Mutating a nanobody against the flagellar protein FliT

Target, FliT from Pseudomonadota: MNSLELISLYENVAVITGNMLEAARSGNWELLEQLENDCSSRVQTIRESEIPFDLPADMRDKKVRIIKKILADDKEIRDITEPWMAQLSDLMKNSSTNRKLSNAYGAGSSA

Starting binder, a 125-residue nanobody (VHH): QVQLVETGGGLVQTGGSLRLSCKASGRTDSINKMGWFRQAPGKERDFVAKISLRYGVLTYADSVKGRFTISRDNASNMVYLLMNNLKPEDTAVYYCAALVNPGLYGLRPEDYDYWGQGTQVTVSS

Predicted starting complex, target first:
Amino acid sequence: MNSLELISLYENVAVITGNMLEAARSGNWELLEQLENDCSSRVQTIRESEIPFDLPADMRDKKVRIIKKILADDKEIRDITEPWMAQLSDLMKNSSTNRKLSNAYGAGSSA
Amino acid sequence: QVQLVETGGGLVQTGGSLRLSCKASGRTDSINKMGWFRQAPGKERDFVAKISLRYGVLTYADSVKGRFTISRDNASNMVYLLMNNLKPEDTAVYYCAALVNPGLYGLRPEDYDYWGQGTQVTVSS
């Protein structure tokens, strides 16, 4: 694998994470999961294929920008989903007396 | 290696509720999805519910939708299954499972890498 092929793999991941963010914003949880599986498979390909070598400075800078975008998308998606997950988990830890409340906070019903 | 321990099983009347808990320990940062499966006597392990751990996407078997709720507490490495409106056909051994490979959807038992020993749930008429 050469430097251009490696950068292209990162660019493809960034496209997928952008689509994942749009899925999260629109509440399309099934699509988000499908895209997550695809994203994870491509990230695994990068890990298995990435050879330790020095990239030219312009390619290294481009890789860093792409990774920052991927991580920013990931954080925005988690910011959408994590508050709901934490709230539901807290209710379920005290479960028997609070099980009716978990239905009231059912983000799954809106997803 | 990942170790999973289920708790919360027991005997309950039809219409009742139980909460199952699954504590994960070991290399838990490698886990991509966690799920619950159940096995009635003489049957195969059937999918119940899963959670994708990065974004919290939830998936349920049709037979439990609207009655069961899965969630995760990341801080304690706990996964919960709240089971409401239980029916005799929910009687089974319930297993917690962990899936490492992020490319697998986690709908089949063979997708999962680690399993707990199971906890019995019995729903009486």

The site is largely helical. The binder's CDR2 sits against target M20, W29, L32, E33, E36, D74, I77, R78 and T81, a mixture of nonpolar and charged surface. CDR1 reaches target N37, CDR3 meets N37 and S40, and the framework lies along target L88, S89, M92 and K93. Residues are numbered sequentially along each chain, without an antibody numbering scheme.

All structures and binding outcomes here are computed, with nothing measured. Each step makes one mutation in the template, meaning the best design so far, and is compared with it.

Step 1. What K33H in CDR1 produces is weaker predicted binding to the target. The binder's lysine donates a hydrogen bond to target N37, whereas the histidine variant has no reliable pose. Histidine is shorter, stiffer and mostly uncharged, so it may be unable to reach N37 or to complement the target's acidic residues nearby. The starting design remains the template.

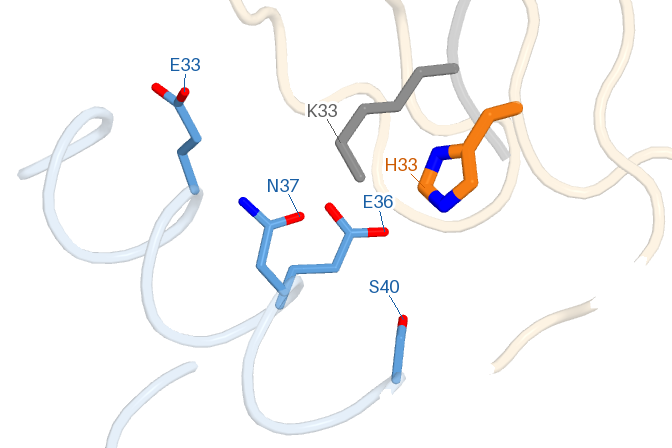
Binder K33H near target E33, E36, N37 and S40, with the old side chain in gray, the new one in orange and target residues in blue. Throughout, dashed lines are the polar contacts of just the one model drawn; the text counts only contacts that most of the models share.

Step 2. Y105D in CDR3, compared with the template, is predicted to enhance affinity for the target. The tyrosine rests against target N37, while the aspartate only grazes E33 and N37. The pose shifts, bringing binder L58 against target W84 and binder L82 against target N98. Since the aspartate itself does so little, the gain plausibly comes from the way the binder settles once the bulky ring is gone. Y105D is carried forward.

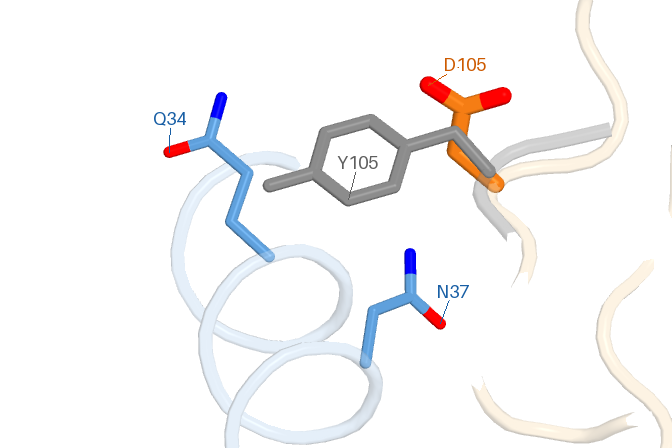
Binder Y105D beside target Q34 and N37.

Step 3. Once Y55V is introduced in CDR2, the modelled interaction with the target weakens sharply. The binder's tyrosine lies against target M20, L32, E36, D74, I77 and R78, and forms a hydrogen bond to D74 and a backbone hydrogen bond to T81. With valine, the binder cannot be placed with confidence. A short, branched side chain probably leaves much of this pocket empty, and it has no hydroxyl to offer D74. Y55 stays.

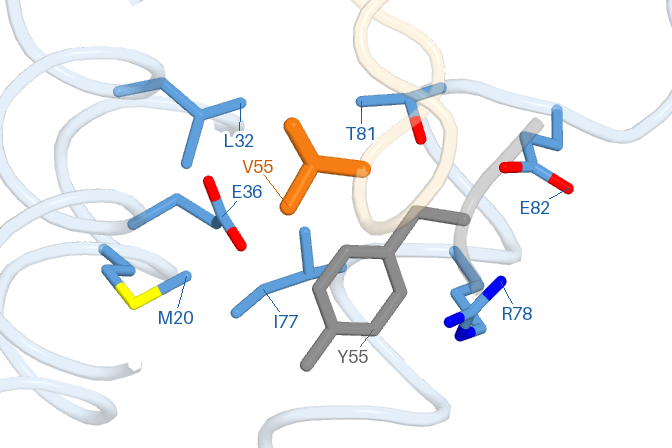
Binder Y55V among target M20, L32, E36, I77, R78, T81 and E82.

Step 4. Judged against the template, the CDR2 variant R54N has a looser predicted hold on the target. The arginine's salt bridge with target D74 gives way to a backbone hydrogen bond with target R78, and binder Y55 loses its packing against target L32. The new bond apparently cannot make up for the lost charge pair and the less snug tyrosine next door. The mutation is dropped.

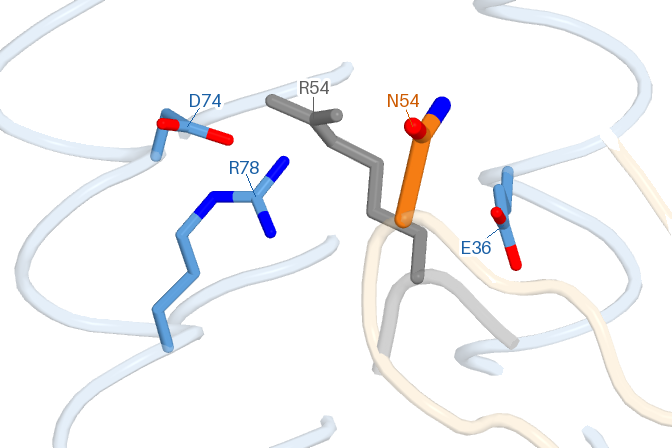
Binder R54N with target E36, D74 and R78.

Step 5. Carrying S52T in CDR2, the binder forms a predicted interaction that roughly matches the template's. In the current pose the serine hydrogen-bonds to target E36. Threonine keeps that bond and, with its extra methyl group, also packs against target E33 and E36. Elsewhere, binder L58 leaves target W84 and binder R72 loses its backbone hydrogen bond to target S89. The gains and losses may cancel, and the template keeps serine.

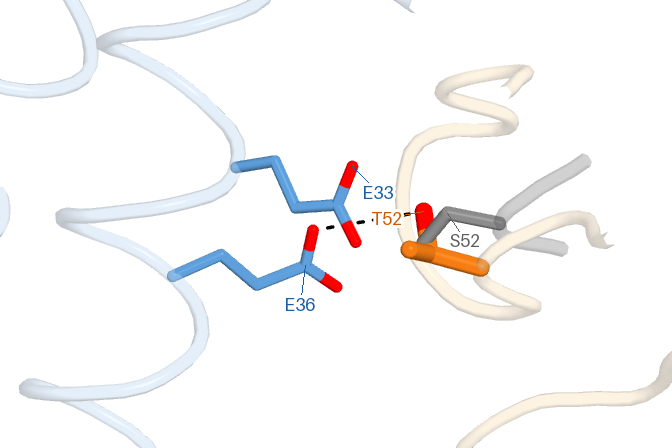
Binder S52T next to target E33 and E36.

Step 6. What L58F in CDR2 produces is much weaker predicted binding. The leucine packs against target W84, but the phenylalanine meets target S110 instead. Binder Y55 also loses contact with target L32, and binder V57 with target W29. The larger ring seems not to fit where leucine sits, and may pull its CDR2 neighbors off their nonpolar partners. L58 is retained.

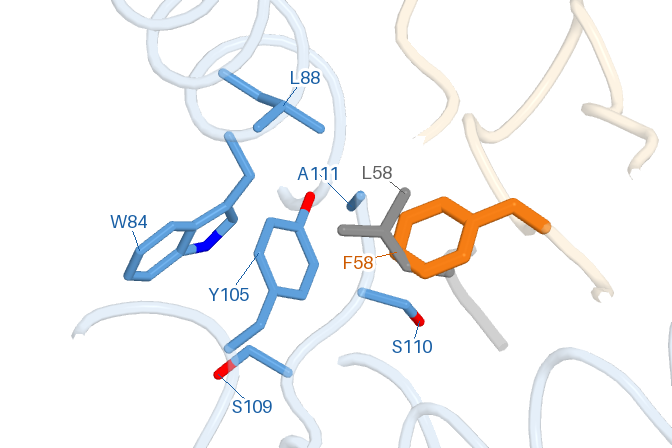
Binder L58F with target W84, L88, Y105, S109, S110 and A111.

Step 7. L58E, compared with the template, is predicted to reduce affinity greatly. Where the binder's leucine lies against target W84, glutamate yields no dependable pose. A carboxylate is costly to bury beside nonpolar side chains, which could explain the result. Taken with the phenylalanine variant, this suggests that both shape and nonpolar character matter here. The template is unchanged.

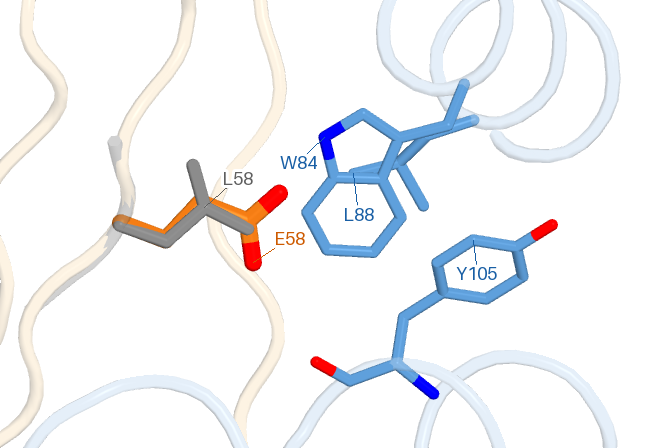
Binder L58E, laid onto the earlier design's pose, near target W84, L88 and Y105.

Step 8. Once Y55I is introduced, the computed interaction between binder and target weakens severely. The tyrosine's broad packing and its hydrogen bonds to target D74 and T81 give way to a complex with no trustworthy pose. Isoleucine is larger than valine but still lacks the flat ring and the hydroxyl, so nonpolar bulk of this kind appears insufficient for the pocket. Tyrosine is kept.

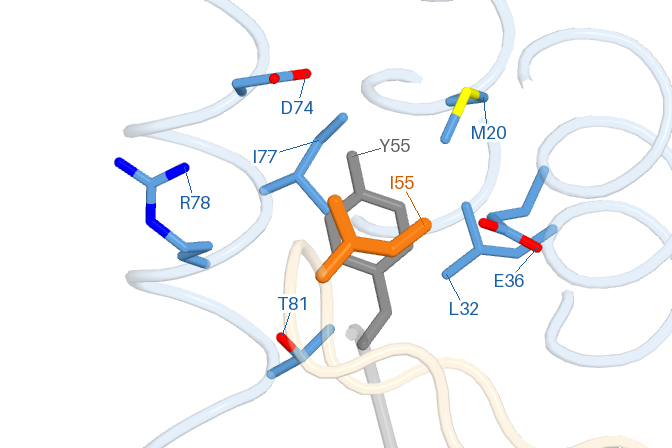
Binder Y55I among target M20, L32, E36, D74, I77, R78 and T81.

Step 9. Judged against the template, which now contains Y105D, the K33H variant's predicted hold on the target is far looser. The binder's lysine still hydrogen-bonds to target N37, and histidine again leaves the pose uncertain. Seeing a loss in both backgrounds supports the idea that this position needs a long, positively charged hydrogen-bond donor. K33 stays.

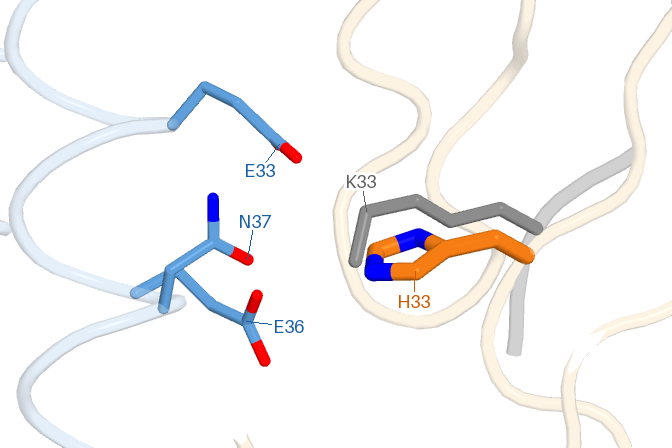
Binder K33H beside target E33, E36 and N37.

Step 10. Carrying D113N in CDR3, the binder is predicted to interact more strongly with the target than the template does. Neither the aspartate nor the asparagine makes a lasting target contact, and binder L58 actually loses its packing against target W84. The contacts do not explain the gain. Removing a negative charge might help against an acidic site or alter the loop's shape, but both are conjecture. D113N joins Y105D in the template.

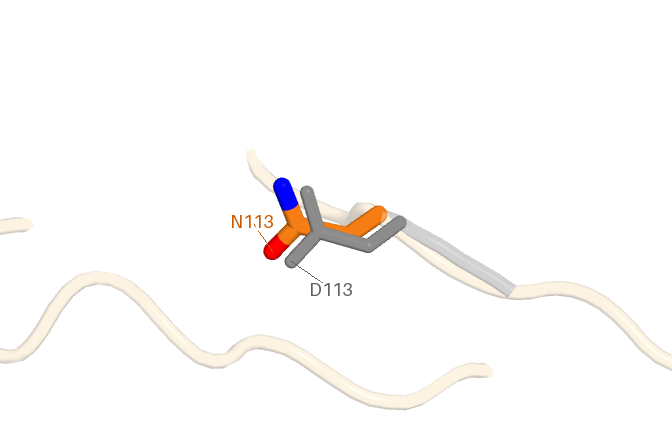
Binder D113N, with no target residue close enough to be drawn.

Step 11. What Y55S produces is far weaker predicted binding. The tyrosine fills the pocket around target M20, L32 and I77 while bonding to D74, and with serine no convincing pose emerges. Serine has a hydroxyl, but it sits close to the backbone and probably cannot reach D74 or fill the space. Alongside valine and isoleucine, it points to a need for the tyrosine's full length and ring. Y55 remains.

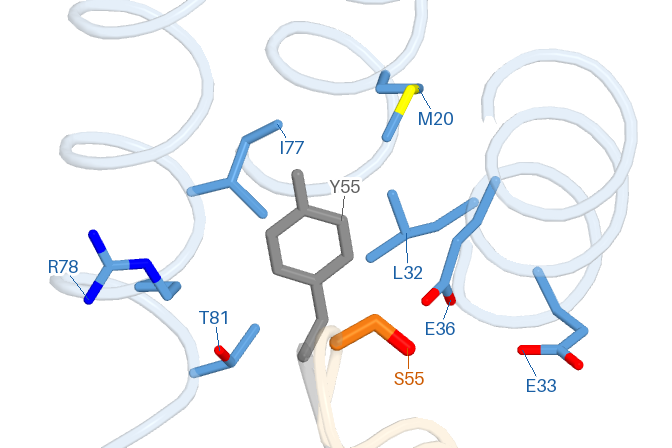
Binder Y55S, laid onto the earlier design's pose, among target M20, L32, E33, E36, I77, R78 and T81.

Step 12. S52T, compared with the present template, is predicted to leave affinity about the same. The serine now only brushes target E33 and E36, whereas threonine packs against E33. Binder T59 gains a hydrogen bond to target E33, while binder D73 stops packing against target K93. As before, contacts are traded without a clear net effect, suggesting that either small hydroxyl side chain suits the position. Serine is kept.

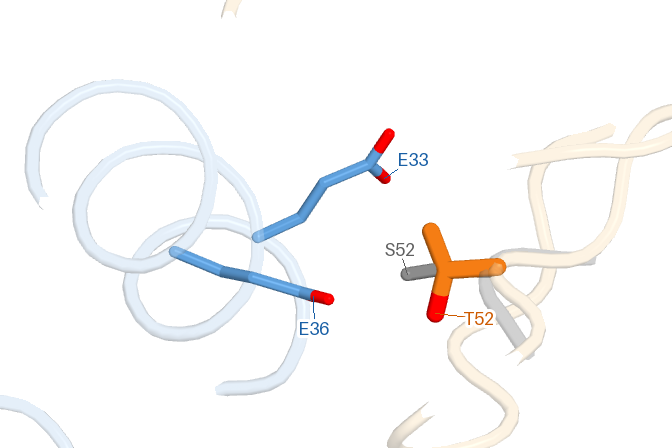
Binder S52T alongside target E33 and E36.

Step 13. Once V57L is introduced in CDR2, the modelled interaction with the target strengthens. Leucine packs against the same target residues as valine, namely W29, L32 and E33. In addition, binder Y55 now rests against target T81, and binder G103 gains a backbone hydrogen bond to target S40. The longer side chain may cover this largely nonpolar patch more fully and seat the loops better. V57L is added to the template.

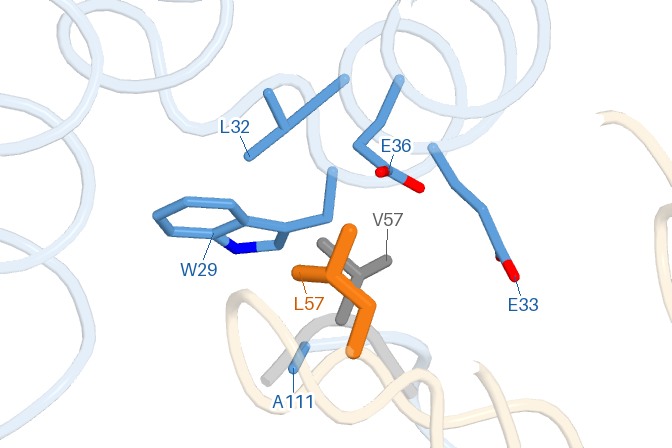
Binder V57L with target W29, L32, E33, E36 and A111.

Step 14. Judged against the template, the CDR3 variant L104R has a predicted hold that is neither appreciably firmer nor looser. Leucine and arginine alike make only glancing contact with target N37. The side chain probably points mostly toward solvent, where a long, charged group is accommodated but finds no partner. The mutation is not adopted.

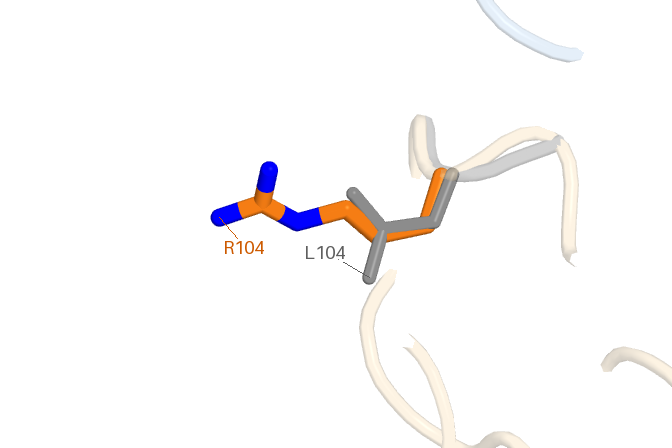
Binder L104R, with no target residue near enough to show.

Step 15. Carrying L104V, the binder forms a computed interaction about equal to the template's. Valine, like leucine, scarcely meets target N37. With a smaller side chain and a charged one both making little difference, this position appears to contribute little to the interface. The template keeps L104.

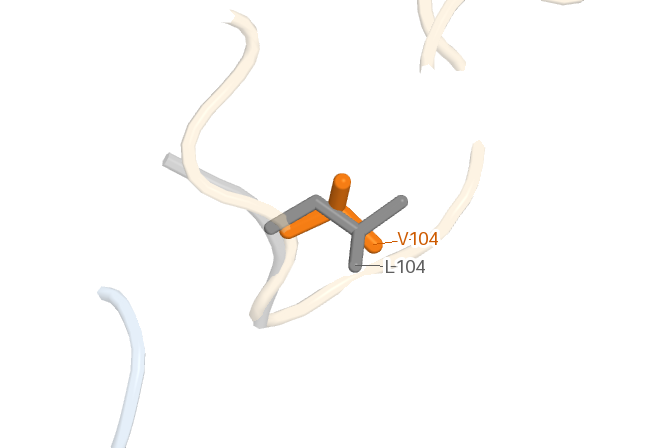
Binder L104V, with no target residue within drawing range.

Step 16. What G103L in CDR3 produces is a large drop in predicted binding. The glycine makes a backbone hydrogen bond to target S40, while the leucine variant has no well-defined pose. Glycine lets a loop approach a helix closely and adopt backbone angles that are difficult for other residues, so leucine may collide with the target or distort the turn. G103 stays.

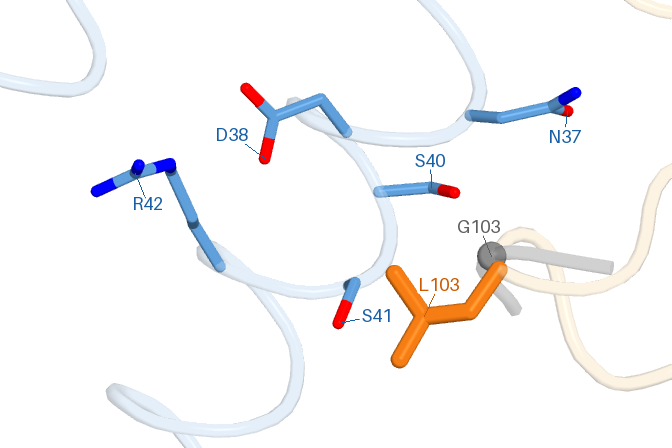
Binder G103L, laid onto the earlier design's pose, near target N37, D38, S40, S41 and R42.

Step 17. R54I, compared with the template, is predicted to reduce affinity for the target. Isoleucine packs against target E36 in place of the arginine's salt bridge with target D74. Binder Y55 loses contact with target L32, and binder G103 loses its backbone hydrogen bond to target S40. Asparagine and isoleucine both give up the charge pair and disturb Y55, which suggests that the arginine also helps position the loop. R54 is retained.

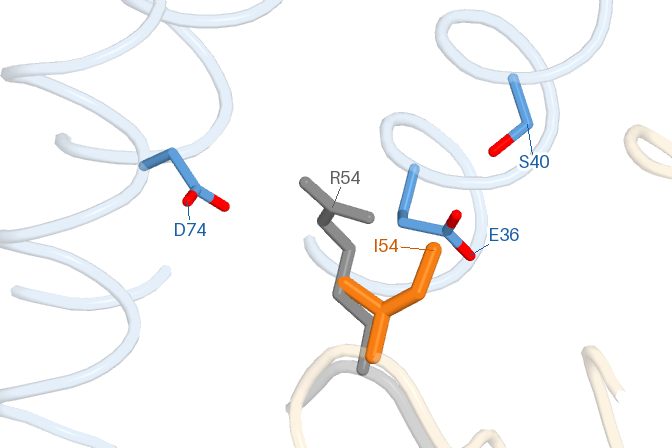
Binder R54I with target E36, S40 and D74.

The best design overall is the one from step 13, carrying V57L, Y105D and D113N. It is predicted to bind far better than the starting nanobody, although its modelled interface is only moderately confident.

Final binder: QVQLVETGGGLVQTGGSLRLSCKASGRTDSINKMGWFRQAPGKERDFVAKISLRYGLLTYADSVKGRFTISRDNASNMVYLLMNNLKPEDTAVYYCAALVNPGLDGLRPEDYNYWGQGTQVTVSS

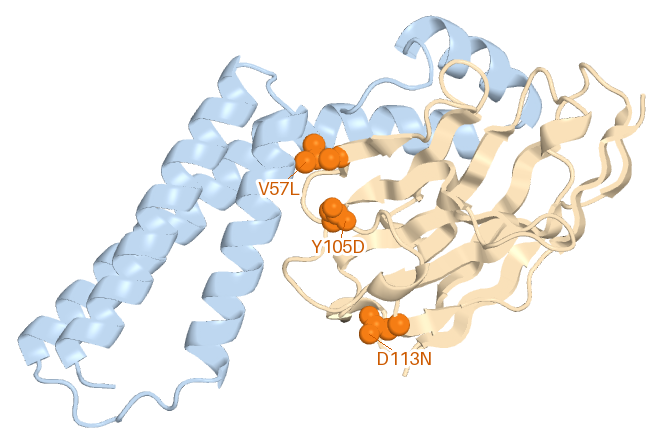
The whole final complex, with the target in pale blue, the binder in pale orange and the side chains that differ from the start as orange spheres.

For this site on FliT, the predictions favor an interface built around CDR2. Binder position 55 calls for tyrosine, whose ring spans the pocket around target M20, L32 and I77 and which hydrogen-bonds to D74. Position 54 favors arginine, paired with the same D74. Leucine does better than valine at 57, against target W29 and L32, and better than phenylalanine or glutamate at 58, even though its contact with target W84 is not essential. Serine or threonine suits 52, beside target E33 and E36.

Outside CDR2, the predictions favor lysine at binder position 33, bonding to target N37, and glycine at 103, close against target S40. They prefer aspartate to tyrosine at 105 and asparagine to aspartate at 113, with neither gain traceable to a firm contact of its own. Position 104 tolerates leucine, valine or arginine. The final model also includes a salt bridge from binder K50 to target E33, and framework contacts from R19, T69, S71, R72, D73, Y80 and L82 along target L88, S89, M92, K93 and N98, though no mutation tests these.

The changes to avoid, according to the predictions, are a smaller side chain at binder position 55, loss of the positive charge at 33 or 54, an aromatic or acidic residue at 58, and added bulk at 103.